Changing a nanobody against a bacterial DUF3630 family protein

The target is a bacterial DUF3630 family protein: MASSLAAVEEPQMNWRIAQTDRDAEVVMLVNPALDWDSFPTLAEALLQEWELVALERECSADRHSWLLEFEGSRFRLEYEHYSGCWLAVEQPADAEVLLWLARQHQG

The starting nanobody, numbered sequentially rather than by an antibody scheme: EVQLLESGGGEVQPGGSLRLSCAASGFTFSDNAMSWYRQAPGKQREWVSTITSDGTTYYAESVKGRFTISRDNAKNTLYLQMSSLRAEDTAVYYCAKYQFKPLPRPGTYRMYLYWGQGTLVTVKP

A model of the two together, with the target as the first chain:
């Protein structure tokens, strides 16, 4: 398997949806390069790909919590070391928008 | 006081190259991830590239293979080498880092992107 000369040592930035839980209104995400330190960088890439806007970015020693907006709807992107990474709604009314958005980016 | 001072912008023909620099002061440069963002006329500011404190690099898909981010910790300087420039790369380019403000709950912080003044890159039609 040949790699390009320019591809050495770049981490993979592949976000994938691991699970959509309709009852909990949560979209679980995975990214092989994700940890607490890489989260802000990988999250910025996710925001650009999914056309999300960050309204607030909060962190602590063991988590990140970003408030995001998509066309008037609001979601929280959460990271916890042992729980992983997920999107959740701020209000139940935004759940169908989140689920629709997840379907656009399934892979 | 944190300062980020971008330079190296200018006019260039399509297919050309430019190297941007960002002089940093007021914080421990080598401990911080550093990023480039850009804002084209009438558009929202968008992420371009990040280099971590340990030298790991990340690129937006639109610039991957054409732009190279690097840092010189001895000179407190961040670089962006741009090549194969296209009209859509025309923008003000900003050097950026995360800053942290404590929130009332202990151990919790608000993160903000701190920006320099920017340097204009114009790729002629």
């Amino acid at each position: 398997m040949a790699s390009s000369l320019a591809a050495v040592e770049e981490p993979q930035m592949n976000w994938r949806i691991a699970q959509t839980d309709r009852d909990a209104e949560v979209v679980m995400l995975v990214n092989p390069a994700l940890d607490w330190d890489s989260f802000p960088t990988l999250a910025e890439a996710l925001l650009q790909e999914w056309e999300l806007v960050a309204l607030e970015r909060e962190c602590s020693a063991d988590r990140h919590s970003w408030l995001l907006e998509f066309e008037g709807s609001r979601f929280r992107l959460e990271y916890e070391h042992y729980s992983g990474c997920w999107l959740a709604v701020e209000q139940p009314a935004d759940a169908e928008v989140l689920l629709w958005l997840a379907r656009q980016h399934q892979g | 006081e944190v300062q980020l001072l971008e330079s190296g912008g200018g006019e260039v023909q399509p297919g050309g190259s430019l190297r941007l620099s960002c002089a940093a002061s007021g914080f421990t440069f080598s401990d911080n991830a550093m990023s480039w963002y850009r804002q084209a006329p009438g558009k929202q500011r968008e992420w371009v590239s990040t280099i971590t404190s340990d030298g790991t690099t990340y690129y937006a898909e639109s610039v991957k293979g054409r732009f190279t981010i690097s840092r010189d910790n001895a000179k407190n300087t961040l670089y962006l080498q741009m090549s194969s420039l296209r009209a859509e790369d025309t923008a003000v380019y900003y050097c950026a880092k995360y800053q942290f403000k404590p929130l009332p709950r202990p151990g919790t912080y608000r993160m903000y992107l701190y920006w320099g003044q920017g340097t204009l890159v114009t790729v002629k039609p």

All structures and effects on binding described here come from computed models of the complex, not from measurements.

Problem: What do the binder changes Asp54Ser in CDR2 and Gln99Glu in CDR3 do to the starting design?

Solution: They are predicted to be harmless but bring no gain. Neither position steadily touches the target, before or after, though binder Tyr59 loses contact with target Glu10. The starting design remains the parent, the best design so far.

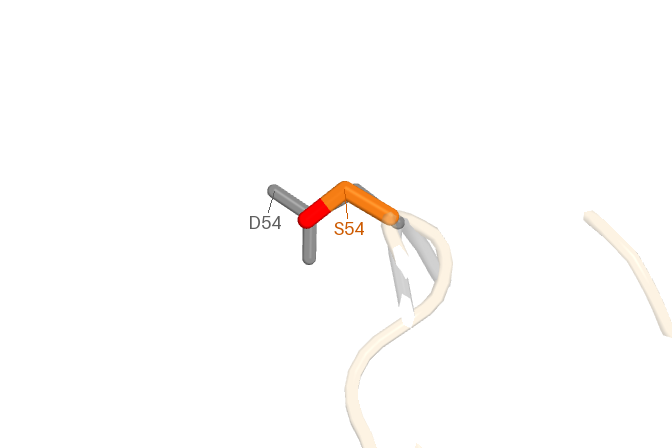
Asp54Ser, with no target residue near enough to draw; close-ups show old side chains in gray, new ones in orange and target residues in blue. Only one of the repeated predictions is pictured each time, with dashes for its possible hydrogen bonds; a bond that most other predictions lack is treated as absent in the text.

Problem: How does CDR3 respond to Leu103Asn with Arg110Ser?

Solution: The result is a large predicted loss. In the parent, Leu103 rests against target Glu58, and Arg110 grazes target residues 56 to 58. The variant cannot be placed reliably, perhaps because small polar side chains cover this strand poorly.

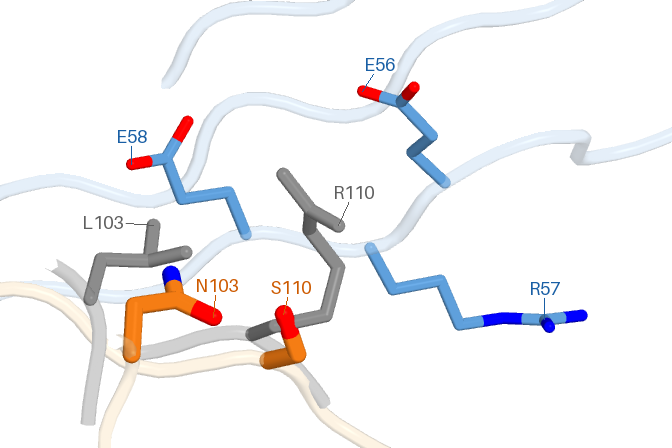
Leu103Asn and Arg110Ser beside target Glu56, Arg57 and Glu58.

Problem: What follows from Phe100Trp and Met111Ala in CDR3?

Solution: The pair is expected to reduce affinity. The parent's Phe100 touches target Cys59, while Met111 lies against target Pro40, Arg57 and Cys59. The variant's position is uncertain; alanine may leave a gap, or tryptophan may crowd the site.

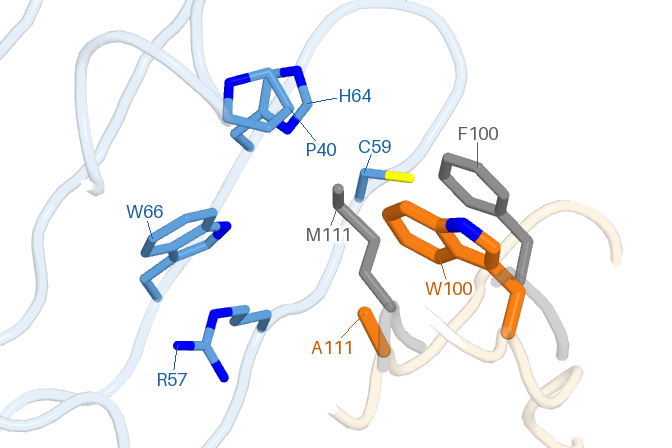
Phe100Trp and Met111Ala near target Pro40, Arg57 and Cys59.

Problem: How does a variant with Leu103Arg and Arg110Pro fare?

Solution: These changes are predicted to be very damaging, and no convincing complex emerges. Arginine might seem suited to target Glu58, but it replaces leucine's nonpolar contact there, and proline may distort the loop beside the target strand.

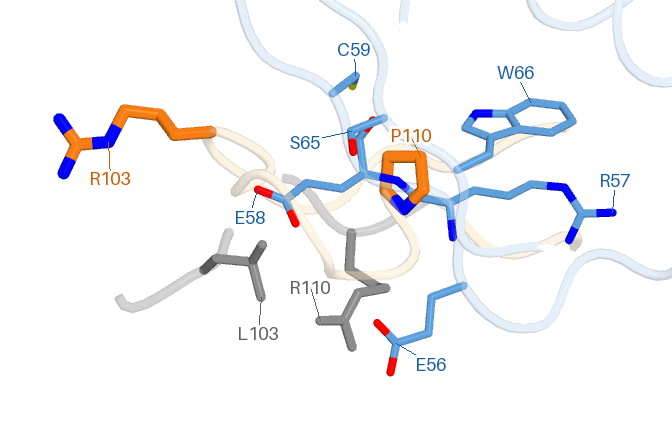
Leu103Arg and Arg110Pro, overlaid on the parent's pose, near target Glu56 through Cys59.

Problem: What is the effect of Tyr58Gln in CDR2 with Tyr109Phe in CDR3?

Solution: It is expected to hurt badly. The parent's Tyr58 covers target Pro11, Met13, Thr41 and Leu42, while Tyr109 forms a backbone hydrogen bond with target Cys59. The new contacts are unresolved, but phenylalanine could keep that bond, so the lost ring at 58 seems the likelier cause.

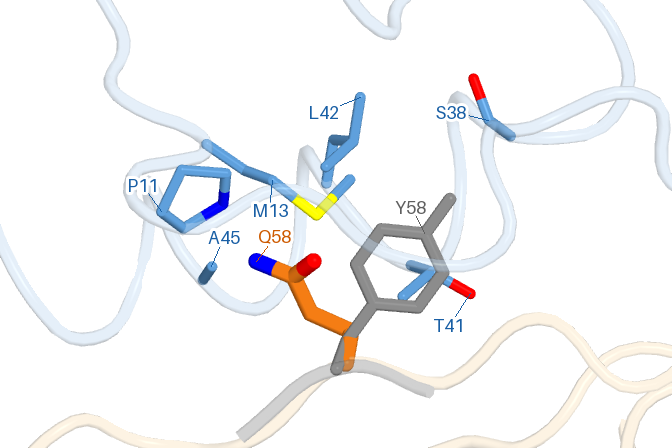
Tyr58Gln among target Pro11, Met13, Thr41 and Leu42.

Problem: What happens with Thr50Asp in CDR2 and Leu113Gln in CDR3?

Solution: A large loss is predicted, with no dependable binding arrangement. The parent's Thr50 sits against Thr41 on a target helix, and Leu113 brushes target Glu44 and Arg57. Burying aspartate's charge could be costly, though glutamine may contribute.

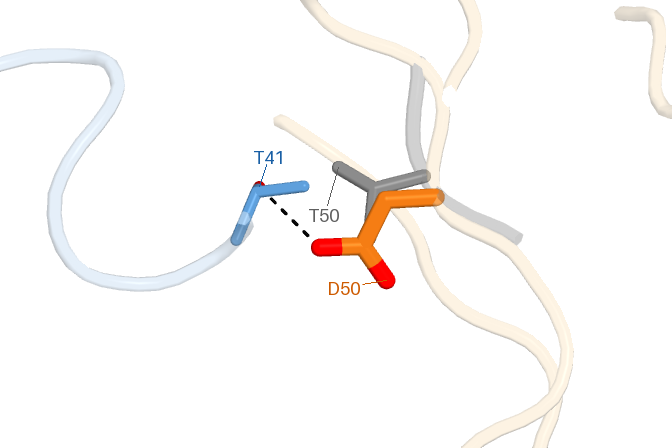
Thr50Asp next to target Thr41.

Problem: How does Tyr58Asn with Tyr109Leu compare with the parent?

Solution: It is expected to reduce affinity sharply. The binder gives up one ring at the target's Met13 and Leu42 patch and another at target Cys59, and no longer docks convincingly. Asparagine is probably too small and polar for that patch.

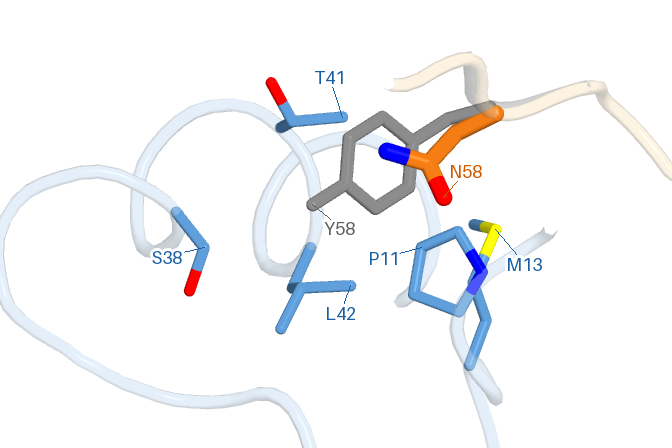
Tyr58Asn, overlaid on the parent's pose, near target Pro11, Met13, Thr41 and Leu42.

Problem: What do Gly107Thr and Thr108Arg do in CDR3?

Solution: They are predicted to be very harmful. The original residues only skim target residues 58 to 61, so direct contacts explain little, and the variant has no reliable placement. The loop may need glycine's flexibility or lack room for larger side chains.

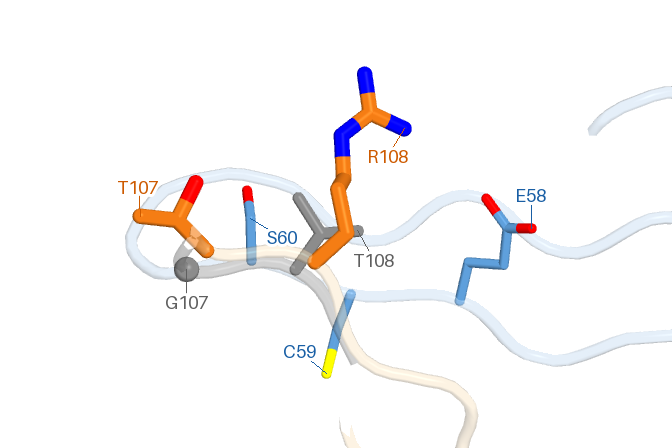
Gly107Thr and Thr108Arg beside target Glu58, Cys59 and Ser60.

Problem: What comes of Phe100Tyr and Tyr112Glu in CDR3?

Solution: The pair gives a predicted gain and becomes the parent. Tyr100 touches target Cys59 as phenylalanine did, and position 112 has no steady target contact in either form. The contacts do not reveal why it helps or which change matters.

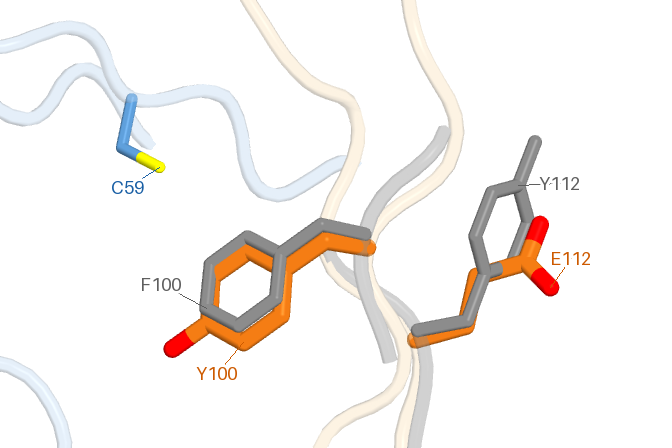
Phe100Tyr and Tyr112Glu with target Cys59.

Problem: How does this parent respond to Met111Glu and Leu113Tyr?

Solution: The changes are expected to hurt. Glu111 keeps the backbone bond to target Arg57 and adds hydrogen bonds to target His64 and Trp66, while Tyr113 meets target Glu44. However, position 111 leaves target Pro40, and binder Tyr98 loses its hydrogen bond to Glu44 and its contact with Arg57. The new bonds may not repay those losses and the cost of burying a charge.

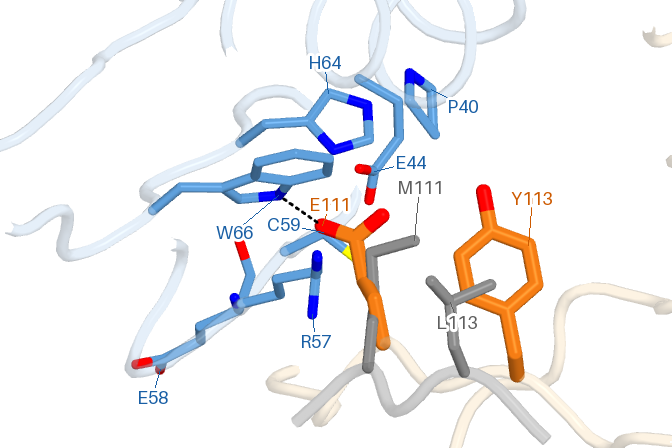
Met111Glu and Leu113Tyr among target Pro40, Glu44, Arg57, His64 and Trp66.

Problem: What about Tyr109Met with Arg110Tyr?

Solution: This is a predicted loss. Met109 keeps the backbone bond to target Cys59. Tyr110 hydrogen-bonds to the backbone of target Leu55, but the salt bridge this parent's Arg110 makes with target Glu56 is gone. The charge pair may be worth more.

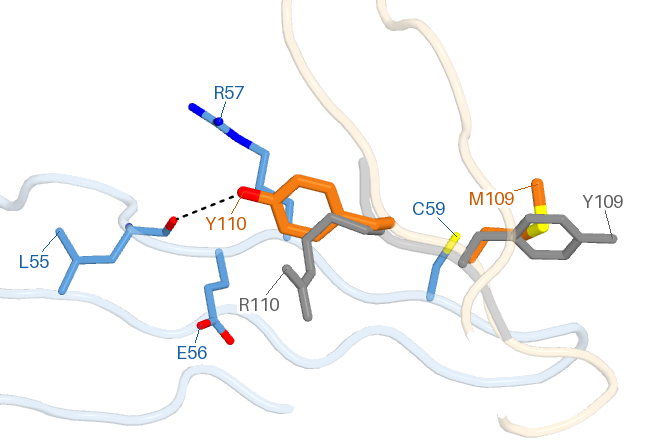
Tyr109Met and Arg110Tyr near target Leu55, Glu56, Arg57 and Cys59.

Problem: How does CDR2 take Thr50Arg and Tyr58Asn?

Solution: Together they are predicted to be severely damaging, leaving the binding geometry uncertain. Both original residues lie against target Thr41. Arginine may be too bulky there, and Tyr58Asn again removes the ring beside target Leu42.

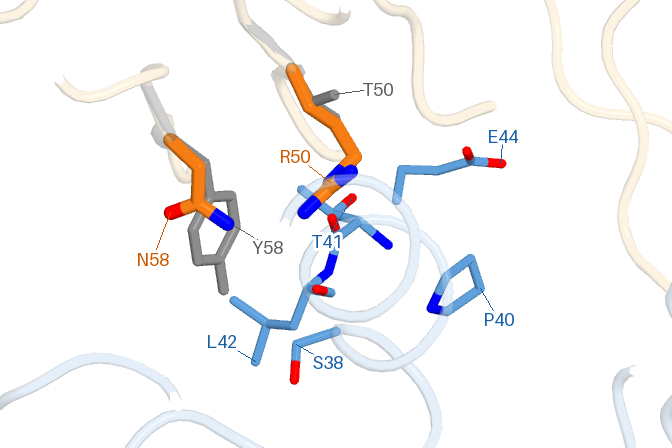
Thr50Arg and Tyr58Asn, overlaid on the parent's pose, near target Thr41, Leu42 and Glu44.

Problem: What do Asp54Ser and Gln99Glu do in a parent carrying Tyr100 and Glu112?

Solution: Here they are expected to enhance affinity, and this variant becomes the parent. Neither position gains a steady target contact, so any effect is presumably indirect. The same pair made no difference earlier, suggesting that its value depends on the surrounding sequence.

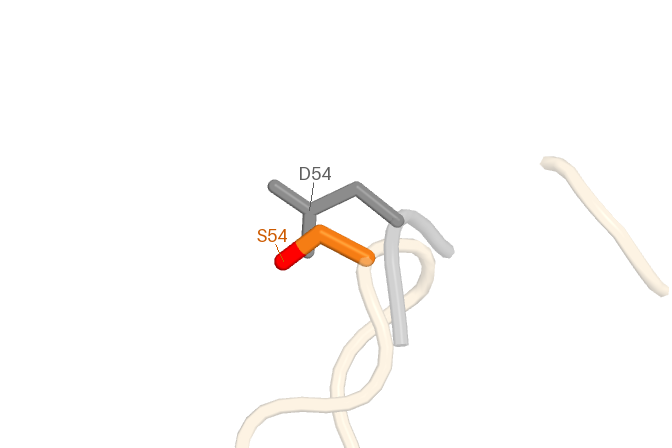
Asp54Ser, with no target residue near enough to draw.

Problem: What results from Tyr98Phe and Tyr109Arg in CDR3?

Solution: The predicted loss is large. Phe98 lies against target Pro40, Glu44, Arg57 and Trp66 but lacks the hydroxyl that bonded to Glu44. Arg109 keeps the backbone bond to target Cys59. Either the missing hydroxyl or the added charge could be responsible.

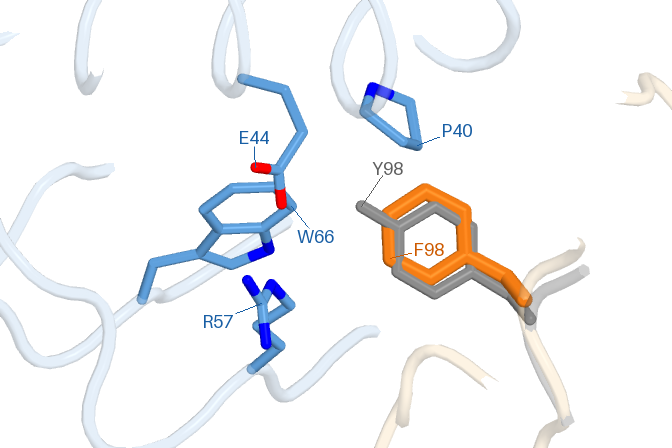
Tyr98Phe among target Pro40, Glu44, Arg57 and Trp66.

Problem: How do Tyr59Thr in CDR2 and Tyr109Phe fare?

Solution: They are predicted to be tolerated, and the parent stays. Position 59 still only grazes target Met13, and Phe109 retains the backbone bond to target Cys59. This supports the inference that Tyr58Gln drove the loss when paired with Tyr109Phe.

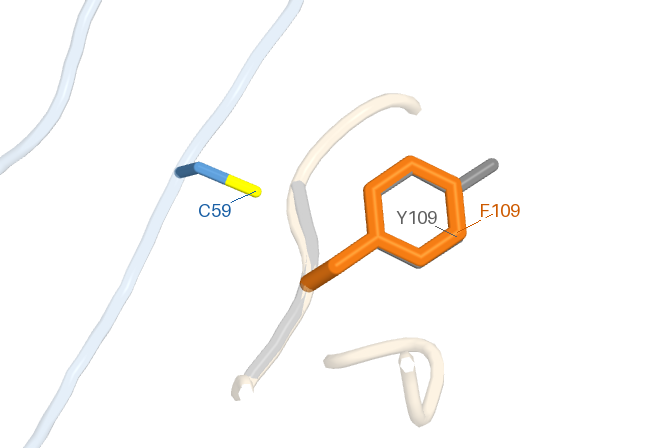
Tyr109Phe beside target Cys59.

Problem: What happens when Tyr58Phe is combined with Tyr98Phe?

Solution: Predicted affinity is about unchanged, so the parent is kept. Phe58 covers target Met13, Thr41 and Leu42 and also reaches Pro11, while Phe98 trades the hydrogen bond to target Glu44 for wider packing. The rings seem to matter more than their hydroxyls, which points to Arg109 in the earlier Tyr98Phe variant.

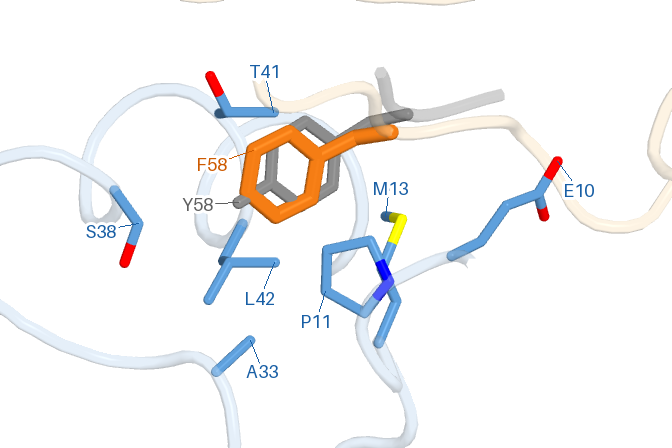
Tyr58Phe among target Pro11, Met13, Thr41 and Leu42.

Problem: What is the effect of Ser54Asp and Glu112Tyr, which restore two starting residues?

Solution: Restoring them is predicted to be harmful. Neither position steadily contacts the target either way, but binder Tyr98 loses contact with target Arg57. A shift in loop shape is possible, though neither change is isolated.

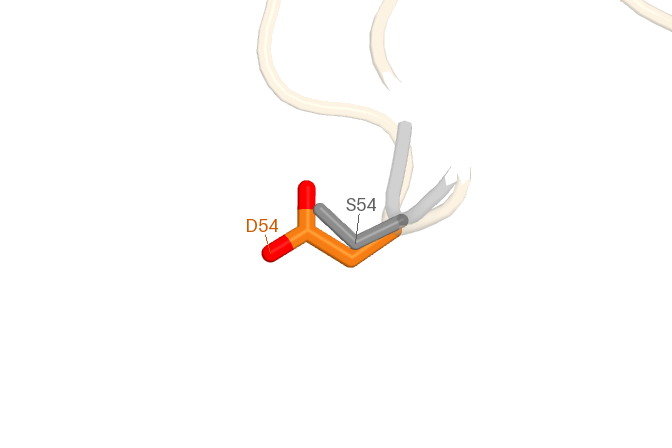
Ser54Asp, with no target residue near enough to draw.

Problem: What do Tyr98Leu and Tyr109Lys do?

Solution: They are expected to reduce affinity greatly, and the complex cannot be modelled with confidence. Leucine may not fill the ring's place against target Pro40 and Arg57, and lysine, like arginine, puts a possibly unwelcome positive charge near target Cys59.

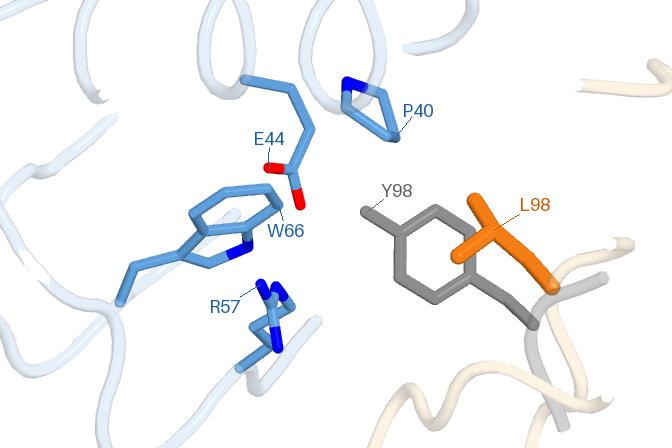
Tyr98Leu near target Pro40, Glu44, Arg57 and Trp66.

The best design carries Asp54Ser, Gln99Glu, Phe100Tyr and Tyr112Glu. It shows a large predicted gain over the start, with an interface modelled at moderate confidence.

Its sequence is: EVQLLESGGGEVQPGGSLRLSCAASGFTFSDNAMSWYRQAPGKQREWVSTITSSGTTYYAESVKGRFTISRDNAKNTLYLQMSSLRAEDTAVYYCAKYEYKPLPRPGTYRMELYWGQGTLVTVKP

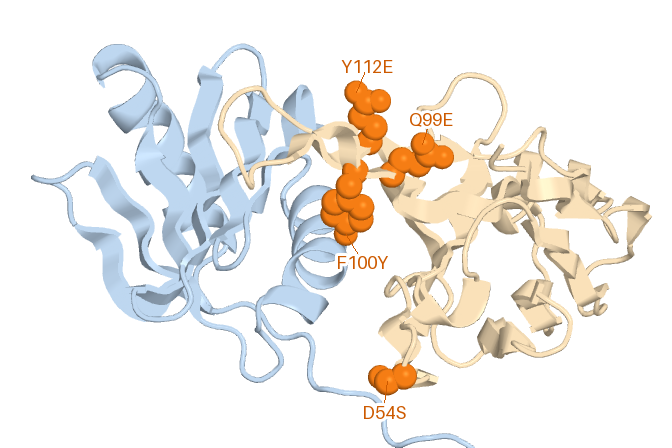
The final complex, with the target pale blue, the binder pale orange and side chains that differ from the start as orange spheres.

The predictions favor a binder that covers both the target's helix around Thr41 and its strand from Glu56 to Cys59. On the helix side, binder Trp47, never varied, lies against target Met13, Glu44 and Ala45. Beside it, the models prefer a small, uncharged Thr50 and an aromatic ring at binder position 58.

Along the strand, binder residues 109 and 111 make backbone hydrogen bonds with target Cys59 and Arg57. The favored CDR3 has aromatic rings at 98, 100 and 109, nonpolar Leu103 and Met111, and Arg110 paired with target Glu56. Binder Ser54, Glu99 and Glu112 are favored in combination with Tyr100, despite making no steady target contact themselves.

Because the changes came in pairs, these single-position preferences are inferences. With that caution, the predictions argue against small polar residues at binder position 58, charges at 50, 109 or 111, replacing Arg110, and adding bulk at Gly107 and Thr108.